Student: What is the target here, and what are we trying to learn about it?

Tutor: It is a DUF5675 domain-containing protein from a viral metagenome, and the sequence may be only one domain of it. The binder is a 94-residue minibinder. We want to learn which side chains suit this target. Structures and binding effects here are all inferred by computer; none has been observed in an experiment.

Student: Here are the two sequences I have.
Target: MKESFLYRKNTSDEGTEGILICGTFTCYTLEPPWRENRINISCIPTETYLVRLIQTNKFGIVYHLQAVEGRTGILQHSGTVAGDRSKGLMSHTYGCQLFGYKRGMWNNQKAIFNSRVCIKDFIIYMNKESYVLHIEEEY
Starting binder: MTKKEINLSELLKVEGVEEVPGQSLLTASYKGYIINLYIELELQALQADVADSKGNELFIVALDLRKVKEKDMKKEIKKTAKQVIKEIDKYYNQ

In silico complex, binder last:
């Protein structure tokens, strides 16, 4: 089973920027900021997770993190922004991890781009197999 | 597995089941429990993944889609929805 490492590099109200590394695959990540694991607001705890591939209506085929303490429906999917909803910032996620090939700004908020192609490429690289994700902080 | 769309129609027929909008997965609630619907691709199963109101996963009711003919799909989804509700009711009454 492949192992991926998500390194959280910085965080603010506009989200937590990171880097995903799995063998030769690498991309940027964007998650909400840490807000005490609050449902629909916070990124998830730094842990090791089993990740399984599922089919969803909203995002099609995406990876789904298993056994996340106090959370359900934590996916790796496409999107642009992951700001703190409790402070009124824009977010395309309720705690999920956005992947993308480029960083930038969208309406003056930190953003990630090329997200759909990045998610598709990652799933292809992983051969649609379940994998282990390690989340670490490198602030 | 195909691009077949998942829906809540059979669950929503049950009194007390409500759609929960604004979630990553297709989601309904019933008696304070959360039901997430998706297809688990390794098992080729429609999964009703049930959690409590605090987000703790409790159990899964799964329909093996490999064993279901297209003509029977609606019937089997209806049976799965009824089974999910039955299992939640058992859990609620503990």
Where on the target does the binder sit?

Tutor: Mostly along a target strand running from Arg52 to Thr56, with Ile61 and His64 beside it. Around that lie loop residues, including Ile39, Asn40, Asn57, Lys58, Gly70 to Gly73, Leu75, Tyr94 and Ser130. So the site offers a positive charge at Arg52, a greasy patch around Ile54 and Leu75, and polar loops. In the starting model, the binder's Ile39 and Leu41 pair with the strand backbone at Gln55 and Leu53.

Student: Trial 1 is Glu40Asp. Glu40, on a binder strand, forms a salt bridge with the target's Arg52. Is the variant predicted to be a stronger or weaker binder than the starting design?

Tutor: Stronger, by prediction, so it becomes the current lead. Asp40 keeps the salt bridge with Arg52, and the binder's Glu42 gains a hydrogen bond to the target's Ser130. The shorter acid probably suits this spot, since the charge pairing survives.

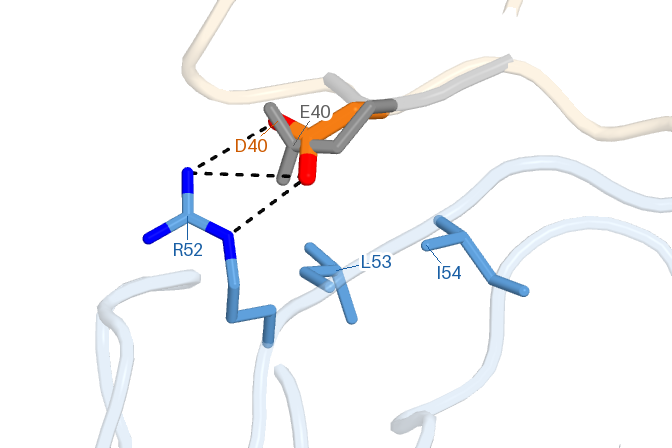
Glu40Asp in the binder, with the old side chain in gray, the new one in orange and target residues Arg52, Leu53 and Ile54 in blue. Throughout, dashed lines are the polar contacts of just the one model drawn; the description keeps to bonds found in a majority of the models.

Student: Trial 2 joins two substitutions, Lys4Leu and Leu25Glu. Lys4, in the first helix, uses its backbone to hydrogen-bond Gln55. Leu25, in a loop, nestles against Thr56, Gly73 and Leu75. Do they strengthen the predicted binding?

Tutor: No, predicted binding gets far weaker, and the current lead stays. The model no longer settles on a reliable docked arrangement, so there are no new contacts to read. A charged Glu25 would probably sit badly in a greasy pocket, but the pair was tried together, so the blame can't be assigned.

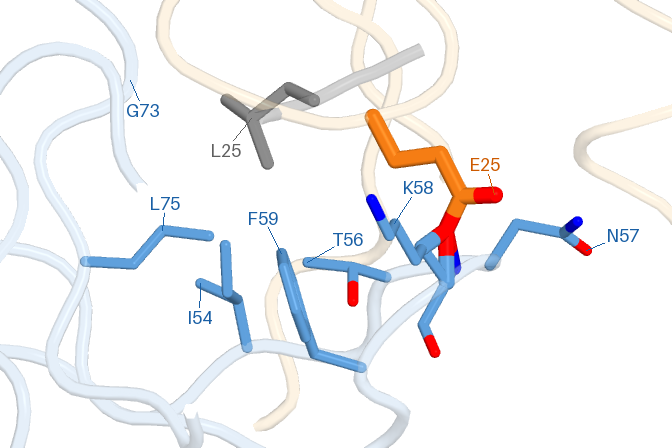
Leu25Glu in the binder, near target residues Ile54, Thr56, Asn57, Lys58, Phe59, Gly73 and Leu75.

Student: Trial 3 is Gly55Arg. Gly55 is in a loop and only brushes Ile39, Gly70, Arg71 and Thr72 of the target. Where does the variant stand relative to the current lead in predicted binding?

Tutor: Ahead of it, so Arg55 is carried forward. The new side chain lies firmly against those same four residues, while the backbone hydrogen bond from the binder's Gly22 to Tyr94 disappears. The likely gain is sheer contact: glycine has no side chain to offer.

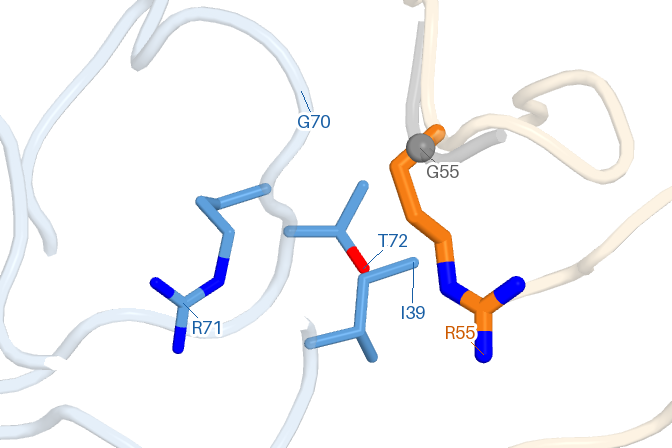
Gly55Arg in the binder, beside target residues Ile39, Gly70, Arg71 and Thr72.

Student: Trial 4 changes that same position: Arg55Lys. Arg55 covers Ile39, Gly70, Arg71 and Thr72. Does lysine leave the binder binding better or worse in the prediction?

Tutor: Worse, so Arg55 stays. Yet Lys55 still covers all four residues and even adds a hydrogen bond to Thr72. The contacts don't explain the drop.

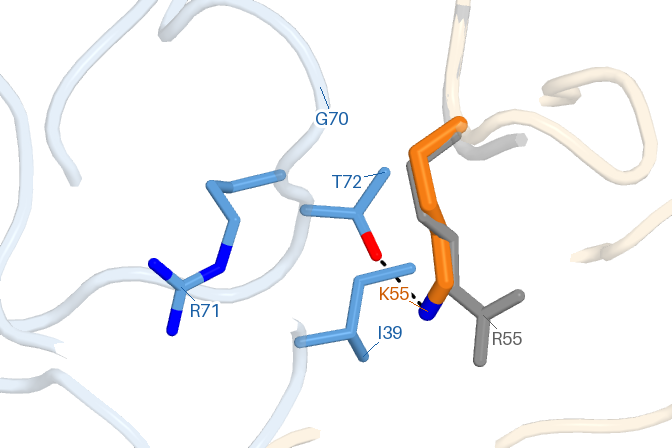
Arg55Lys in the binder, beside target residues Ile39, Gly70, Arg71 and Thr72.

Student: Trial 5 is Ser24Asn. Ser24, in a loop, hydrogen-bonds the backbone of Gly73 and rests against Leu75. Is the variant predicted to be stronger or weaker than the current lead?

Tutor: Much weaker, and it is dropped. The model loses its trustworthy docked arrangement. Asparagine is also polar, so its larger size may be the trouble in a tight spot.

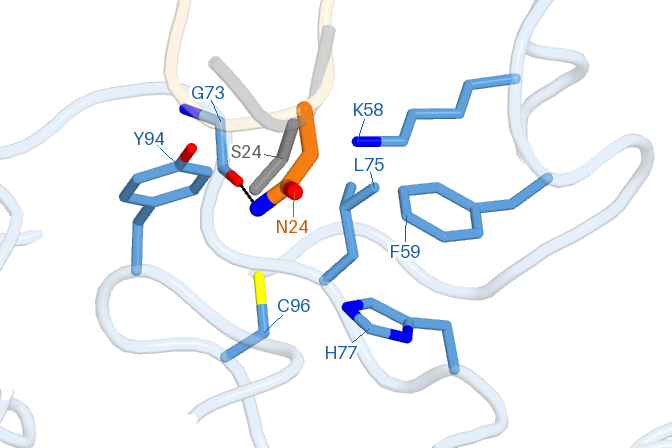
Ser24Asn in the binder, near target residues Lys58, Phe59, Gly73, Leu75, His77, Tyr94 and Cys96.

Student: Trial 6 pairs Leu58Val, on a strand, with Gln83Arg, on the second helix. Neither old residue has a steady contact with the target. Do they strengthen predicted binding?

Tutor: No, it stays about the same, and the current lead is kept. The new residues don't reach the target either, which fits the flat result.

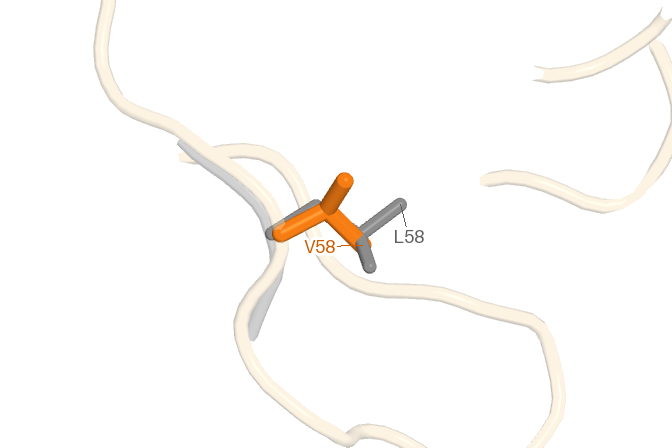
Leu58Val in the binder, with no target residue close enough to be drawn.

Student: Trial 7 combines Lys4Met, in the first helix, with Ala62Pro, on a strand. In the current lead, neither old residue holds a steady target contact. Where does this variant stand in predicted binding?

Tutor: Far ahead of the current lead, so both substitutions are carried forward. Met4 now hydrogen-bonds Gln55 through its backbone, while Pro62 still touches nothing on the target. That one bond hardly accounts for so large a gain, and the pair doesn't show which substitution matters.

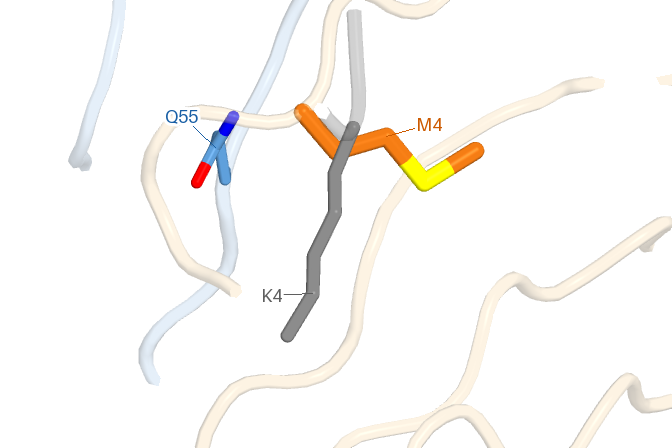
Lys4Met in the binder, beside target residue Gln55.

Student: Trial 8 brings Thr2Leu and Gln23Trp, both in loops. Thr2 has no steady contact; Gln23 hydrogen-bonds Lys58 through its backbone. Is predicted binding better or worse?

Tutor: Worse, so neither is kept. Leu2 gains a backbone hydrogen bond to Gln55, and the binder's Met1 now leans on Ile61. But Trp23 loses the bond to Lys58 and only grazes Lys58 and Tyr94. The bulky tryptophan may fit poorly there, though the two changes weren't separated.

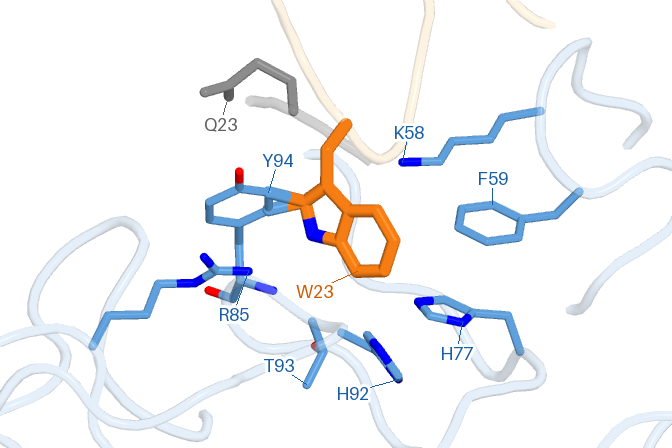
Gln23Trp in the binder, near target residues Lys58, Phe59, His77, Arg85, His92, Thr93 and Tyr94.

Student: Trial 9 is Ala51Ser, a small change on a strand. Ala51 just grazes Thr72. Is the variant predicted to be stronger or weaker?

Tutor: Far weaker, and the current lead stands. No dependable docked arrangement emerges. So slight a contact with Thr72 doesn't explain so large a loss.

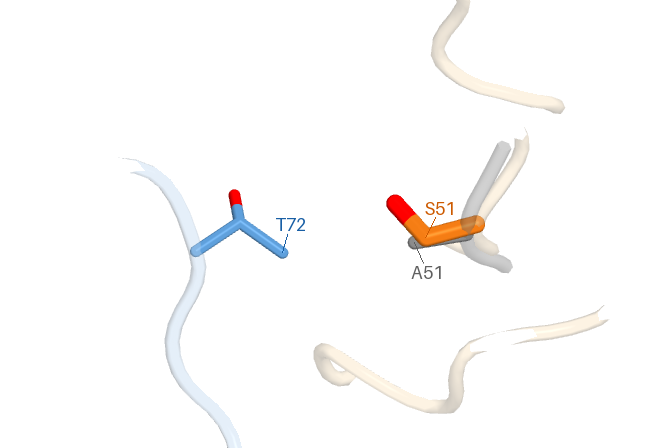
Ala51Ser in the binder, laid onto the earlier design's pose beside target residue Thr72.

Student: Trial 10 joins Leu26Gly, in a loop, with Asn36Gln, on a strand. Leu26 rests against Asn57, and Asn36 hydrogen-bonds Thr72. Do they strengthen predicted binding?

Tutor: No, it gets far weaker, and both are dropped. Again the docked arrangement can't be trusted. Glycine removes the whole side chain that covered Asn57, which could contribute, but the longer Gln36 could matter too.

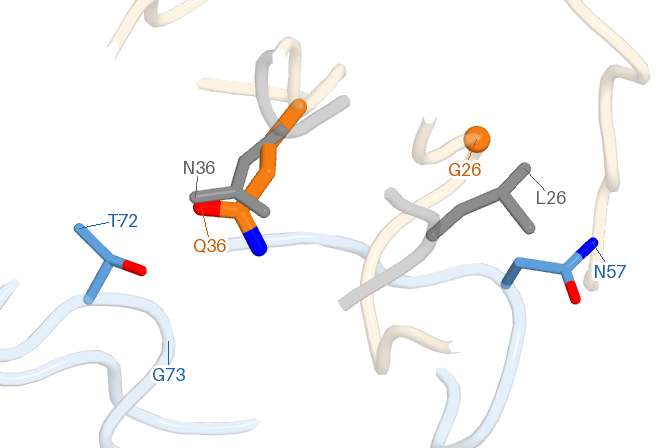
Asn36Gln and Leu26Gly in the binder, laid onto the earlier design's pose near target residues Asn57, Thr72 and Gly73.

Student: Trial 11 is Gly22Ser. Gly22 is in a loop and lightly touches Asn40 and Tyr94. Where does the variant stand in predicted binding?

Tutor: Far behind the current lead, so Gly22 stays. Ser22 lightly touches Lys58 and Tyr94 instead. The neighboring Gln23 gains contact with Tyr94, but Leu25 lets go of Leu75. That lost greasy contact may be part of the cost.

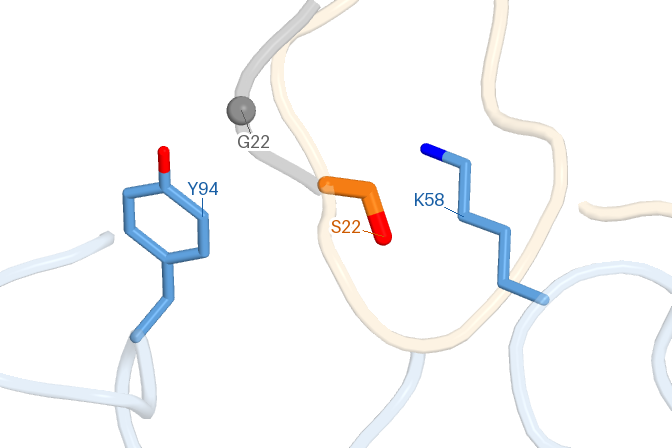
Gly22Ser in the binder, beside target residues Lys58 and Tyr94.

Student: Trial 12 combines Leu43Asp, in a loop, with Asp49Gln, on a strand. Leu43 only skims Arg52, and Asp49 has no steady contact. Does the pair leave predicted binding better or worse?

Tutor: Better, and both are carried forward. Asp43 forms a salt bridge with Arg52, and Glu42 now also lies against that arginine. Gln49 merely grazes Thr72. An acid facing a positive charge is the likelier source of the gain, but the trial doesn't isolate it.

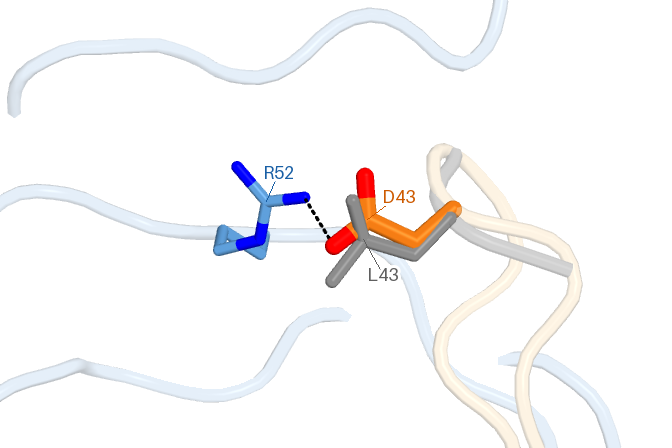
Leu43Asp in the binder, beside target residue Arg52.

Student: Trial 13 returns to the loop with Gly22Asp. Gly22 still just brushes Asn40 and Tyr94. Is this one predicted to be stronger or weaker?

Tutor: Neither; it is about on par, so the current lead keeps Gly22. Asp22 hydrogen-bonds Tyr94 and rests against it, yet this brings no overall gain. Since aspartate is tolerated and serine isn't, the mere presence of a side chain can't be the problem.

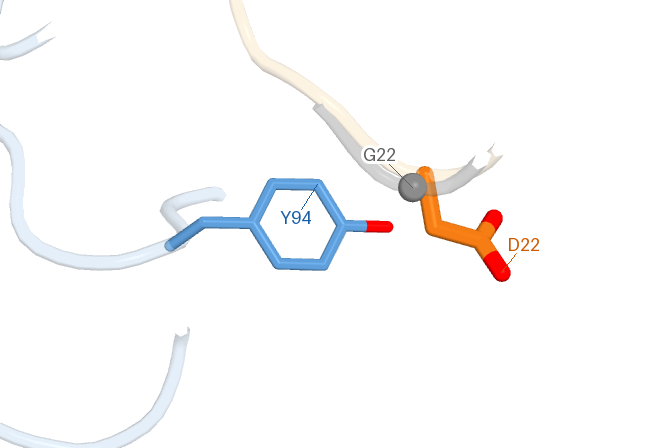
Gly22Asp in the binder, beside target residue Tyr94.

Student: Trial 14 is Ser24Phe. Ser24 still hydrogen-bonds the Gly73 backbone and sits against Leu75. Does phenylalanine strengthen predicted binding?

Tutor: No, it becomes far weaker, and Ser24 stays. Phe24 lies against Ile54, His64 and Gly73, and Gln23 gains contacts with Asn57 and Lys58. In exchange, the serine's hydrogen bond goes, Thr2 loses its bond to Asn57, and Met4 loses Thr56 and Asn57. The large ring probably displaces contacts worth more than those it makes.

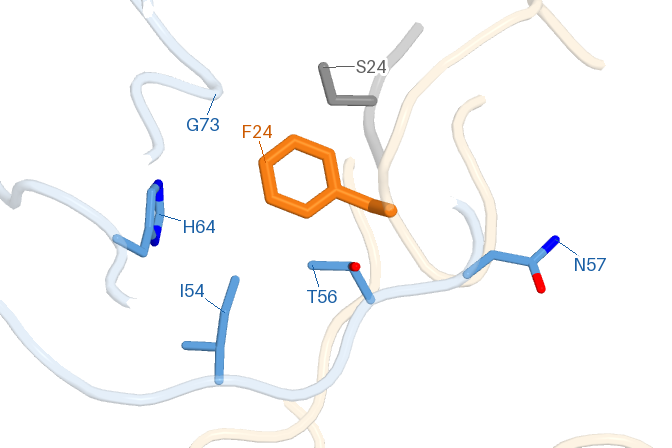
Ser24Phe in the binder, with the old binder laid onto the new pose near target residues Ile54, Thr56, Asn57, His64 and Gly73.

Student: Trial 15 pairs Asp43Lys with Lys54Arg, both in loops. Asp43 has its salt bridge with Arg52, and Lys54 skims Gly70. Where does the variant stand in predicted binding?

Tutor: Far behind, so neither is kept. Lys43 puts a positive charge close to Arg52, and like charges repel, which probably hurts. Arg54 only skims Ile39 and Gly70. Gln23 gains a hydrogen bond to Asn40, but Thr2 and Met4 lose their hold on Thr56 and Asn57. The two substitutions remain untested apart.

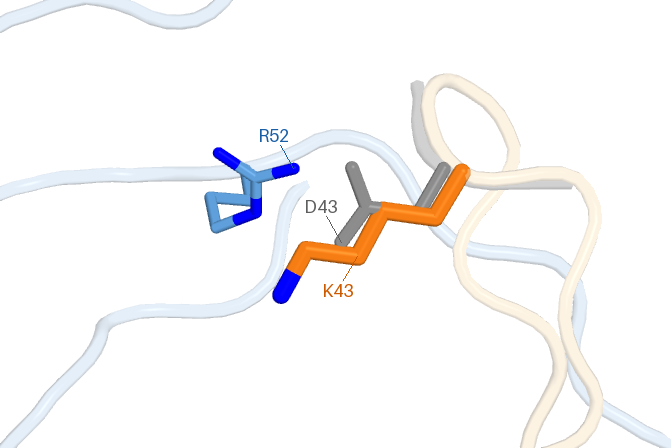
Asp43Lys in the binder, beside target residue Arg52.

Student: Trial 16 joins Leu25Tyr, in a loop, with Tyr38Thr, on a strand. Leu25 lies against Thr56, Gly73 and Leu75; Tyr38 covers Ile54 and His64. Is predicted binding better or worse?

Tutor: Far worse, and the current lead stands. Tyr25 makes plenty of contacts, including hydrogen bonds to His64 and the Gly73 backbone, but it gives up Leu75. Thr38 keeps Ile54 and loses His64, and Asn36 loses its bond to Thr72. The smaller Thr38 probably leaves part of the patch uncovered, though the pair can't be split.

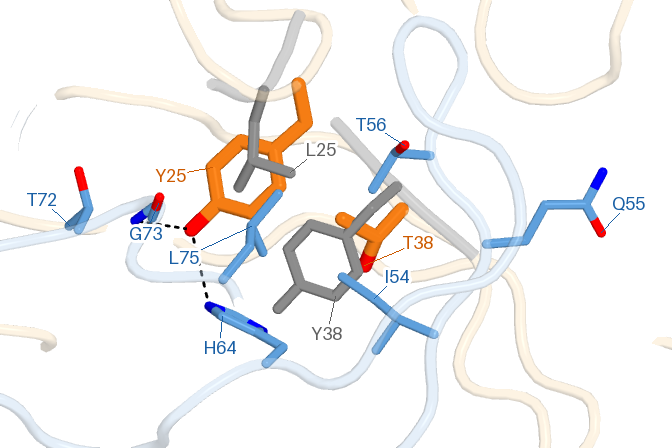
Leu25Tyr and Tyr38Thr in the binder, near target residues Ile54, Gln55, Thr56, His64, Thr72, Gly73 and Leu75.

Student: So which design finishes on top?

Tutor: The one from trial 12, carrying Lys4Met, Glu40Asp, Leu43Asp, Asp49Gln, Gly55Arg and Ala62Pro. It is predicted to bind far better than the start, with a confidently modelled interface.
Final binder: MTKMEINLSELLKVEGVEEVPGQSLLTASYKGYIINLYIDLEDQALQAQVADSKRNELFIVPLDLRKVKEKDMKKEIKKTAKQVIKEIDKYYNQ

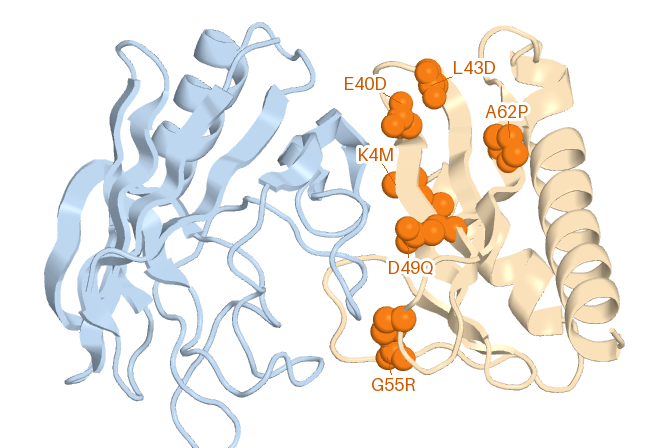
The whole final complex, with the target in pale blue, the binder in pale orange and the side chains that differ from the start as orange spheres.

Student: What does this target want from a binder, then?

Tutor: The predictions favor acids facing Arg52: aspartate at 40, glutamate at 42 and, with less certainty, aspartate at 43. Avoid a positive charge at 43. At 55 they favor arginine, over both glycine and lysine, lying across Ile39 and Gly70 to Thr72.

Position 24 wants a small serine that can bond the Gly73 backbone; asparagine and phenylalanine both fare badly. Around it, keep leucine at 25 and 26, asparagine at 36 and tyrosine at 38, though those were only ever changed in pairs. Position 22 accepts glycine or aspartate but not serine, and 51 prefers alanine, for reasons the contacts don't show. Met4 with Pro62 helps as a pair. Ile39 and Leu41, which pair with the target strand, were never varied, so keeping them is simply the cautious choice.

Above all, a new contact isn't automatically a gain: several variants add some and are still predicted to bind worse.